Student: What is the target, and where does the binder sit?

Tutor: It is [ribosomal protein bS18]-alanine N-acetyltransferase from Vagococcus. The site spans several strands and the neighboring helices and loops. Every structure and outcome here is a computed prediction, with no measurement behind it.

Student: The target sequence is: MAFQQVLKHVYGGESPWSTAILWMELSKKKYGRYIKACLDHQLVGFGGIRIECDDAHITNIAVLPEYQSQGIGTSLLNELKEEAKNLSCHSMSLEVRVSNQQAISVYRSFGFEQVGIKEGYYLSAREDAIEMRLKF

The starting minibinder, our first parent sequence, is: GVQMIEVSSREARRIQIAIFRAAGASDDEIREAFRSGRFAVPYTPEQLREAFARAGDAEPLLRELE

The two are predicted to dock like this:
């Protein structure tokens, strides 16, 4: 708890892995790839992409707070990036809350760049989303 | 250590439903999200923990939405 609380304070009060964008997929199409992170058979992380043309759109990145200091989120991002490359994608993209400066900083450090804004994107908060893209 | 495991689209949706419920979405809101195709919800660390622990509870709603 203490280490993860310190990490949240350092990055503006929220862990980047606890505020990732979640998408509900309506389709059972073959273009989704999803990865879970397990420790001793316990689900500790989850992430996925949906392929749209040449782009792998991240639908989820979620890591339990107790495990966020262990690089699991970055490992999930790396695994999803490799899956996208294996599927011949040329980029990977995501949406992130405009208020989540911690997550934005982490994604920029990973190589993502802002490419747009979607107004009123988040259901409960009616908050805007920043669109970010990582070119391969 | 930690193992990275690819999961089916169905298991992924079960986990997604669990996250939405833990974040406070009603089942009607989740049904609408499946219909509309876009739905984003912020969540706290405790809500994520609850979602992962109770992901199995999402199975009946998932079957309804299939």
């Amino acid at each position: 708890m203490a280490f993860q609380q310190v990490l949240k304070h350092v990055y503006g009060g929220e862990s980047p892995w606890s505020t990732a964008i979640l998408w509900m997929e309506l389709s059972k199409k073959k273009y989704g790839r999803y990865i879970k992170a397990c420790l001793d058979h316990q689900l500790v992380g989850f992430g996925g992409i949906r392929i749209e043309c040449d782009d792998a759109h991240i639908t989820n990145i979620a890591v339990l707070p107790e495990y966020q200091s262990q690089g699991i989120g970055t490992s999930l991002l790396n695994e999803l990036k490799e899956e996208a490359k294996n599927l011949s994608c040329h980029s990977m993209s995501l949406e992130v809350r405009v208020s989540n400066q911690q997550a934005i900083s982490v994604y920029r450090s990973f190589g993502f760049e802002q490419v747009g804004i979607k107004e009123g994107y988040y259901l409960s908060a009616r908050e805007d989303a920043i669109e970010m893209r990582l070119k391969f | 250590g930690v193992q990275m495991i690819e999961v089916s689209s169905r298991e992924a949706r079960r986990i997604q439903i669990a996250i939405f419920r833990a974040a406070g979405a009603s089942d009607d809101e989740i049904r609408e999200a499946f219909r509309s195709g876009r739905f984003a919800v912020p969540y706290t660390p405790e809500q994520l923990r609850e979602a992962f622990a109770r992901a199995g509870d999402a199975e009946p709603l998932l079957r309804e939405l299939e």

What happens in the trial of A33M/F52L?

Tutor: It is a large predicted loss, leaving no reliable pose. Binder A33 only grazes target M24 and L26, but binder F52 lies against target L43, V44, G45, F46 and L64. Leucine may cover that hydrophobic patch less fully, though the methionine could also be responsible.

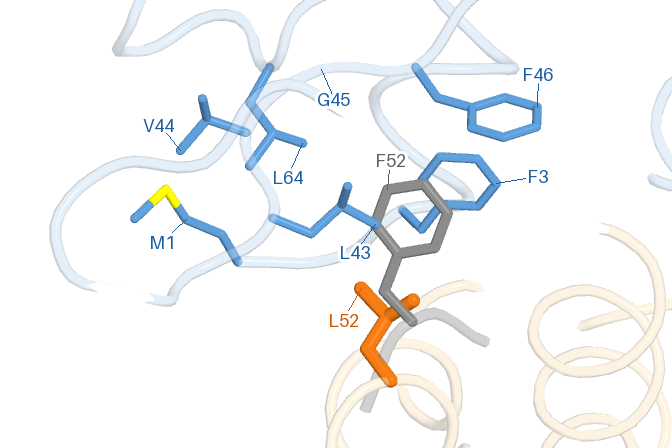
F52L near target L43, F46 and L64, with the old side chain gray, the new one orange and target residues blue. Only one of the repeated predictions is pictured each time, with dashes for its possible hydrogen bonds; the text goes by what most predictions agree on, which may be fewer bonds.

Student: What about I15P/I17A?

Tutor: It is predicted to be very harmful, and the pose becomes uncertain. In the binder's first helix, I15 contacts target L43 and F46, while I17 brushes target M24. Proline lacks the backbone NH a helix needs, so it may disrupt both helix and packing.

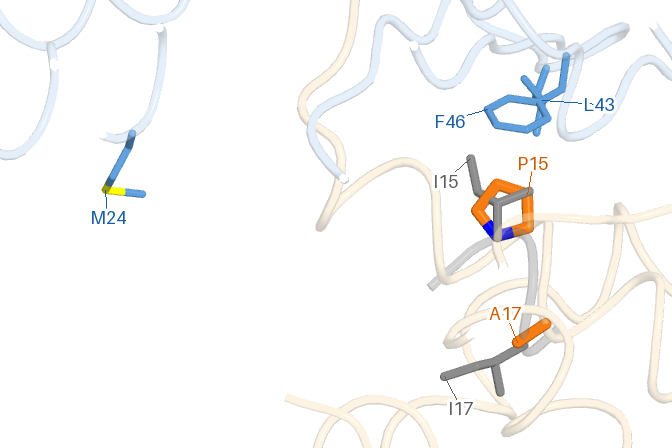
I15P/I17A with target M24, L43 and F46.

Student: And M4F/A40G?

Tutor: That ranks far lower, without a dependable placement. Binder M4 reaches from a strand to target I35, A37, S75, L76 and E79, where a rigid ring may fit worse than flexible methionine. Binder A40 has little contact, but glycine could loosen its loop.

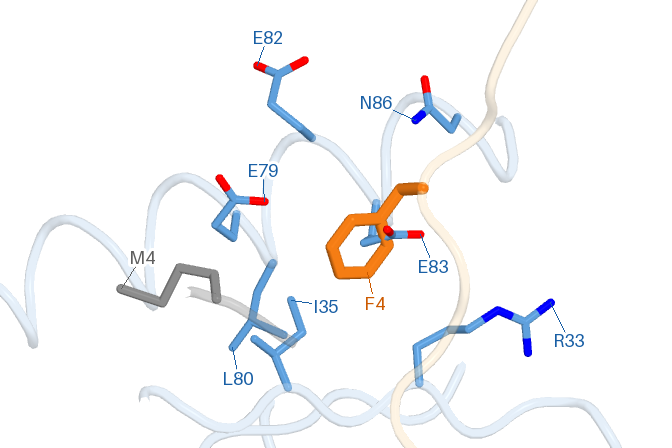
M4F laid onto the parent's pose, near target I35, E79 and E83.

Student: How does L48S/F52M fare?

Tutor: It is predicted to impair binding, and the docking is unclear. Binder L48, in the third helix, rests on target A62, V63 and L64. Small, polar serine would cover them poorly, and methionine removes the neighboring binder ring at position 52.

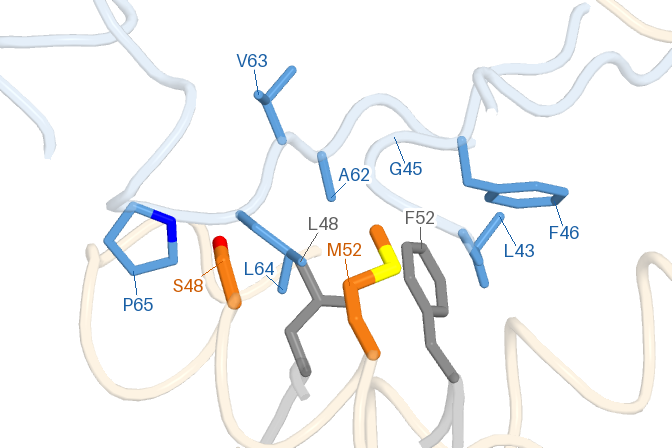
L48S/F52M with target F46, A62, V63 and L64.

Student: What does I19A/F20R do?

Tutor: It brings a large predicted loss, with no settled pose. Binder I19 and F20 both touch target L22, and F20 also meets target M24. Shrinking one and charging the other plausibly weakens this greasy contact or the binder's own core.

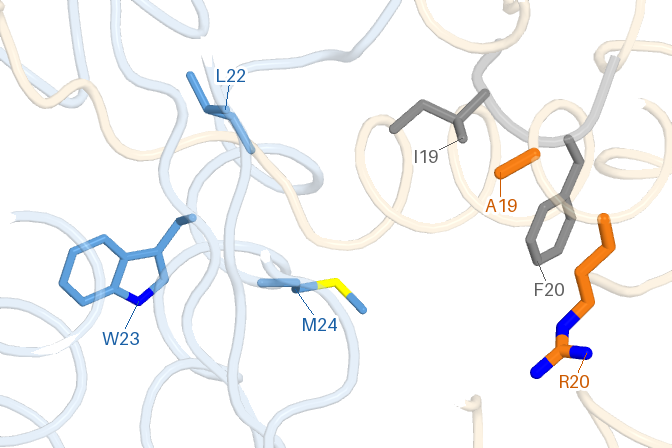
I19A/F20R beside target L22, W23 and M24.

Student: And the trial of G1W/V7E?

Tutor: It ranks much lower, and no trustworthy complex emerges. Binder G1 barely reaches target C38 and L39. Binder V7 makes a backbone hydrogen bond with target Y34 and leans on target Y34 and K36. Glutamate may suit that snug spot poorly despite the lysine, though the bulky tryptophan could matter too.

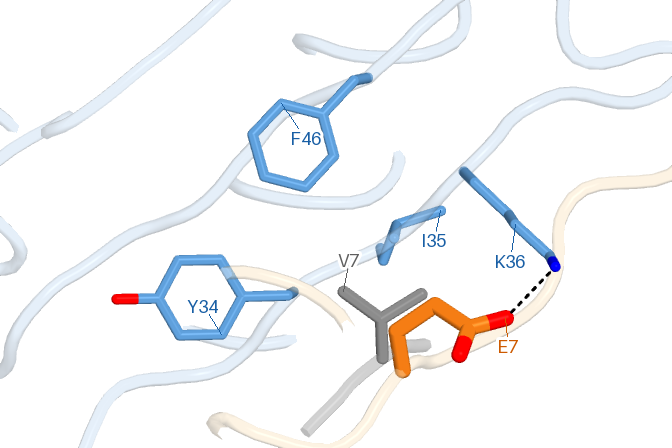
V7E with target Y34, K36 and F46.

Student: What about A12S/F20D?

Tutor: It is predicted to be harmful, with the pose in doubt. Binder A12 sits against the target's Y34 and F46 rings. Serine adds polarity there, while aspartate puts a charge where binder F20 meets target L22 and M24. Either could be costly.

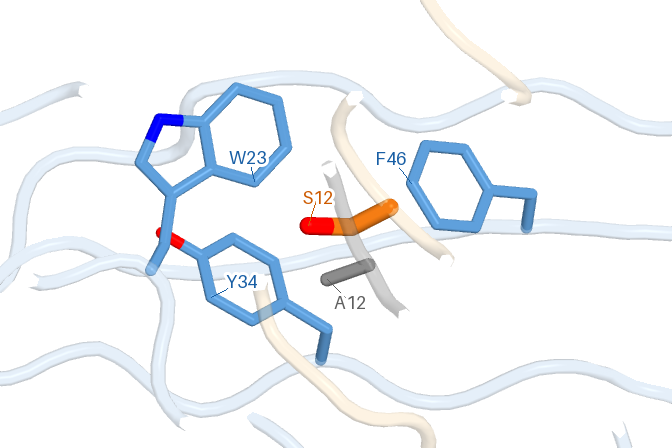
A12S near target W23, Y34 and F46.

Student: And A12N/R13F?

Tutor: This ranks lower and cannot be placed with confidence. Asparagine brings a larger, polar group to those same target rings. Binder R13 touches target L26 and K28 and hydrogen-bonds to the L26 backbone, a bond phenylalanine's side chain cannot make.

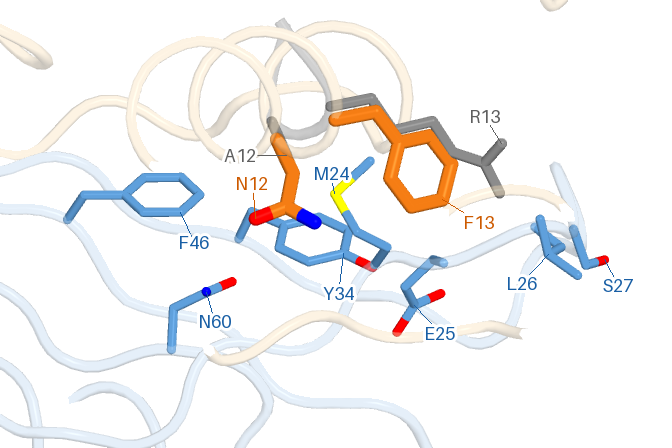
A12N/R13F laid onto the parent's pose, near target L26, Y34 and F46.

Student: What comes of G1F/F52M?

Tutor: It is predicted to impair binding severely, and the pose is unresolved. Binder position 1 gains bulk where it had little contact, and position 52 loses its ring. All three variants lacking binder F52 rank lower, suggesting the ring matters, though none changes it alone.

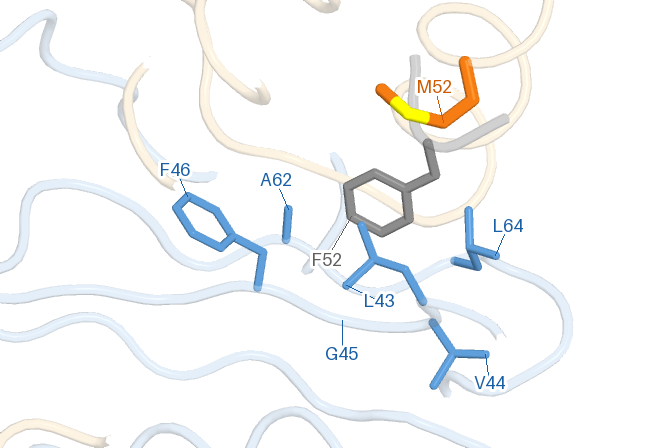
F52M laid onto the parent's pose, with target L43, F46 and L64.

Student: How about M4E/A58S?

Tutor: That is a heavy predicted loss, without a credible pose. Binder A58 has no lasting target contact, so suspicion falls on position 4. Glutamate there would bring a negative charge beside target I35, L76 and the already acidic E79.

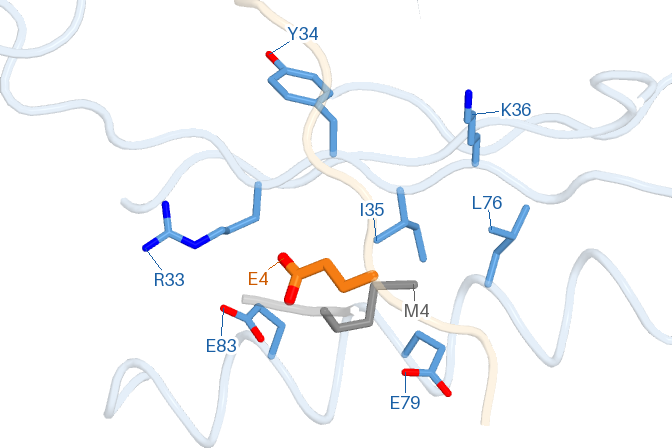
M4E near target I35, L76, E79 and E83.

Student: And I5A/A12L?

Tutor: It is predicted to be harmful. Binder position 5 keeps its backbone bond and packing with target K36 but loses target C38. Leucine at binder position 12 keeps target Y34 and loses F46, perhaps from crowding. Binder Q16 also leaves target F46, and binder R38 leaves target W23. New contact between binder V7 and target I35 apparently does not compensate.

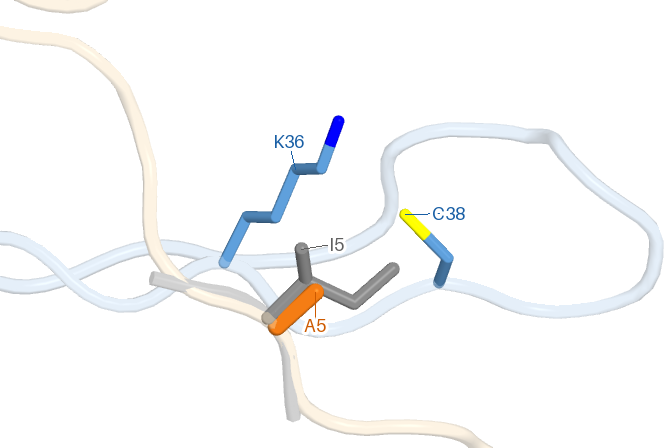
I5A with target K36 and C38.

Student: What does Q3L/Y43T do?

Tutor: It ranks lower, and the pose shifts. Binder position 3 keeps its backbone bond to target C38. Threonine at binder position 43 loses the tyrosine's contact with target L22, so the shorter reach may explain the result.

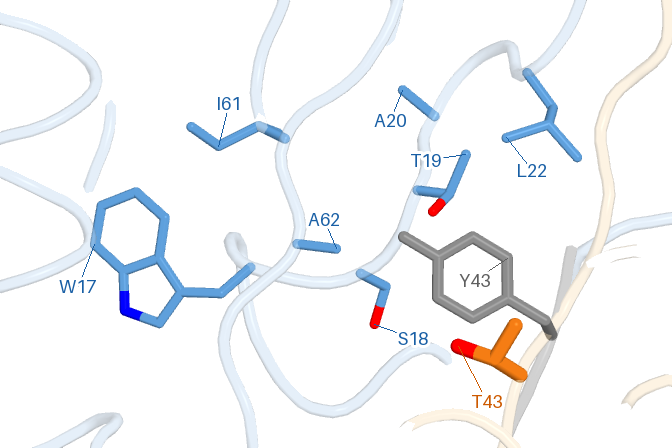
Y43T near target L22, I61 and A62.

Student: What about E6Q/L48K?

Tutor: It is predicted to be very harmful, leaving the placement uncertain. Glutamine gives up binder E6's salt bridge to target R33, although it also removes a like charge near target E83. Lysine puts a charge where binder L48 covers target A62, V63 and L64, which probably prefer a nonpolar partner.

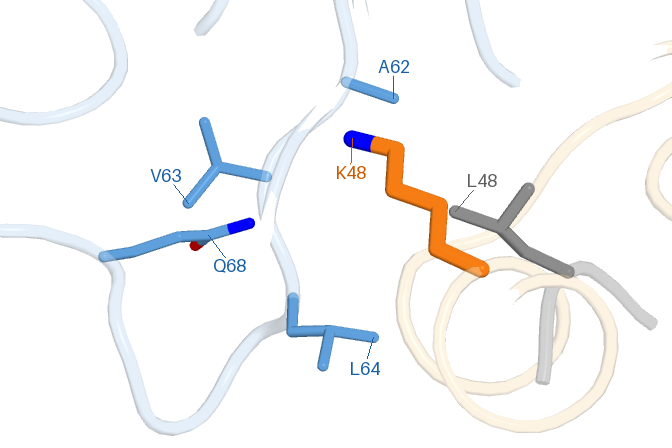
L48K with target A62, V63, L64 and Q68.

Student: And V7I/A55V?

Tutor: It is predicted to improve binding and becomes the parent sequence. Binder I7 keeps valine's backbone bond and contacts with target Y34 and K36, and its extra carbon extends the packing to target F46. Binder V55 just grazes target L43, while binder R38 loses target W23. Fuller hydrophobic packing is a plausible reason, but neither replacement is isolated.

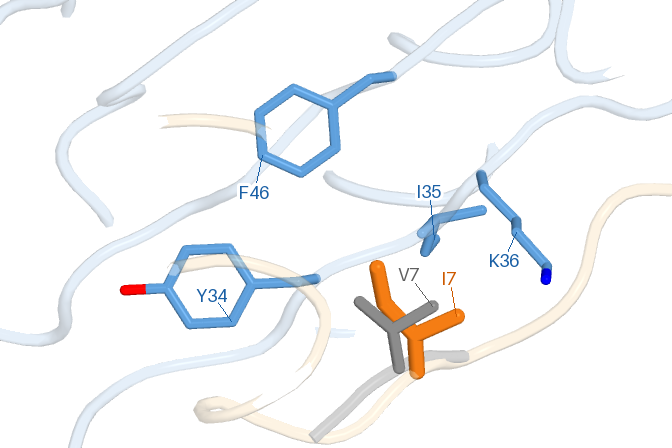
V7I with target Y34, K36 and F46.

Student: How does S9E/A53R compare with that parent?

Tutor: It is predicted to be harmless but ranks about the same, so it is not kept. Binder S9 only brushes target Y34, whereas glutamate rests on it and forms a salt bridge with target R50. Binder position 53 stays clear of the target. The cost of pulling charges from water may offset the bridge.

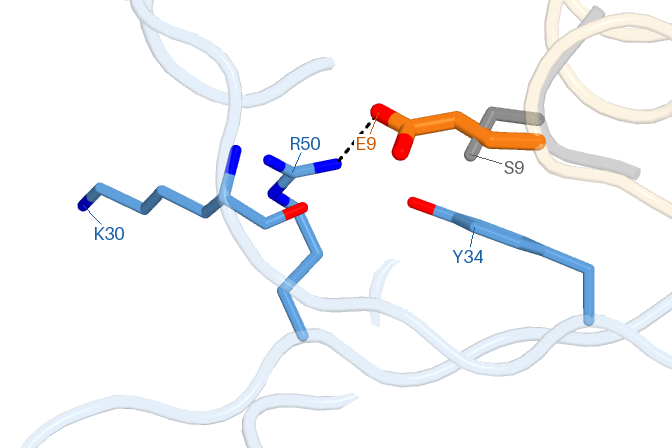
S9E near target K30, Y34 and R50.

Student: And R14L/S36Q?

Tutor: This is a predicted gain, and both replacements join the parent sequence. Neither binder position has steady target contact before or after. The pose shifts, binder F39 gains a backbone hydrogen bond to target N60, and binder R49 packs against target L64. The effect seems indirect, and the contacts do not show how the replacements cause it.

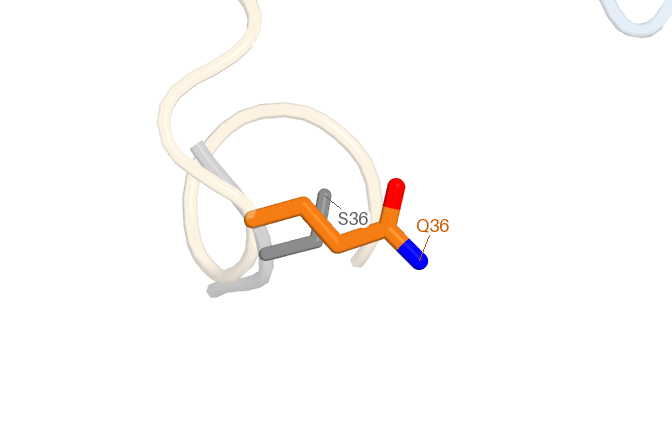
S36Q with the old binder laid onto the new pose, and no target residue close enough to draw.

Student: Which design ranks highest overall?

Tutor: The one carrying V7I/R14L/S36Q/A55V. It ranks far higher than the start and has a confidently predicted interface.

Its sequence is: GVQMIEISSREARLIQIAIFRAAGASDDEIREAFRQGRFAVPYTPEQLREAFARVGDAEPLLRELE

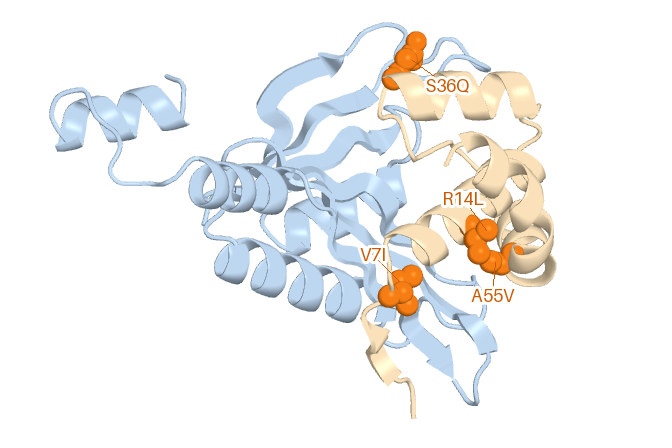
The final complex, with the target pale blue, the binder pale orange and the side chains changed from the start as orange spheres.

Student: What does this target want from a binder?

Tutor: The predictions favor backbone pairing of binder positions 3, 5 and 7 with target C38, K36 and Y34. Around it they favor nonpolar side chains: flexible M4 against target I35 and L76, isoleucines at 5 and 7, small A12, and I15 against target L43 and F46. In the binder's third helix, they favor leucine at 48 over target A62 to L64 and an aromatic F52 over target L43 to F46.

The modelled interface also has salt bridges from binder E6, E11 and R49 to target R33, K36 and E66, respectively. Binder Q16 and F39 hydrogen-bond to target N60, and binder Y43 to the target I61 backbone. The starting contacts with target L22 and M24 are gone, so they appear to depend on the pose.

The predictions disfavor charging or shrinking the hydrophobic anchors, adding bulk or polarity at binder position 12, and putting proline in the first helix. Because the replacements come in pairs, each single-position preference remains an inference.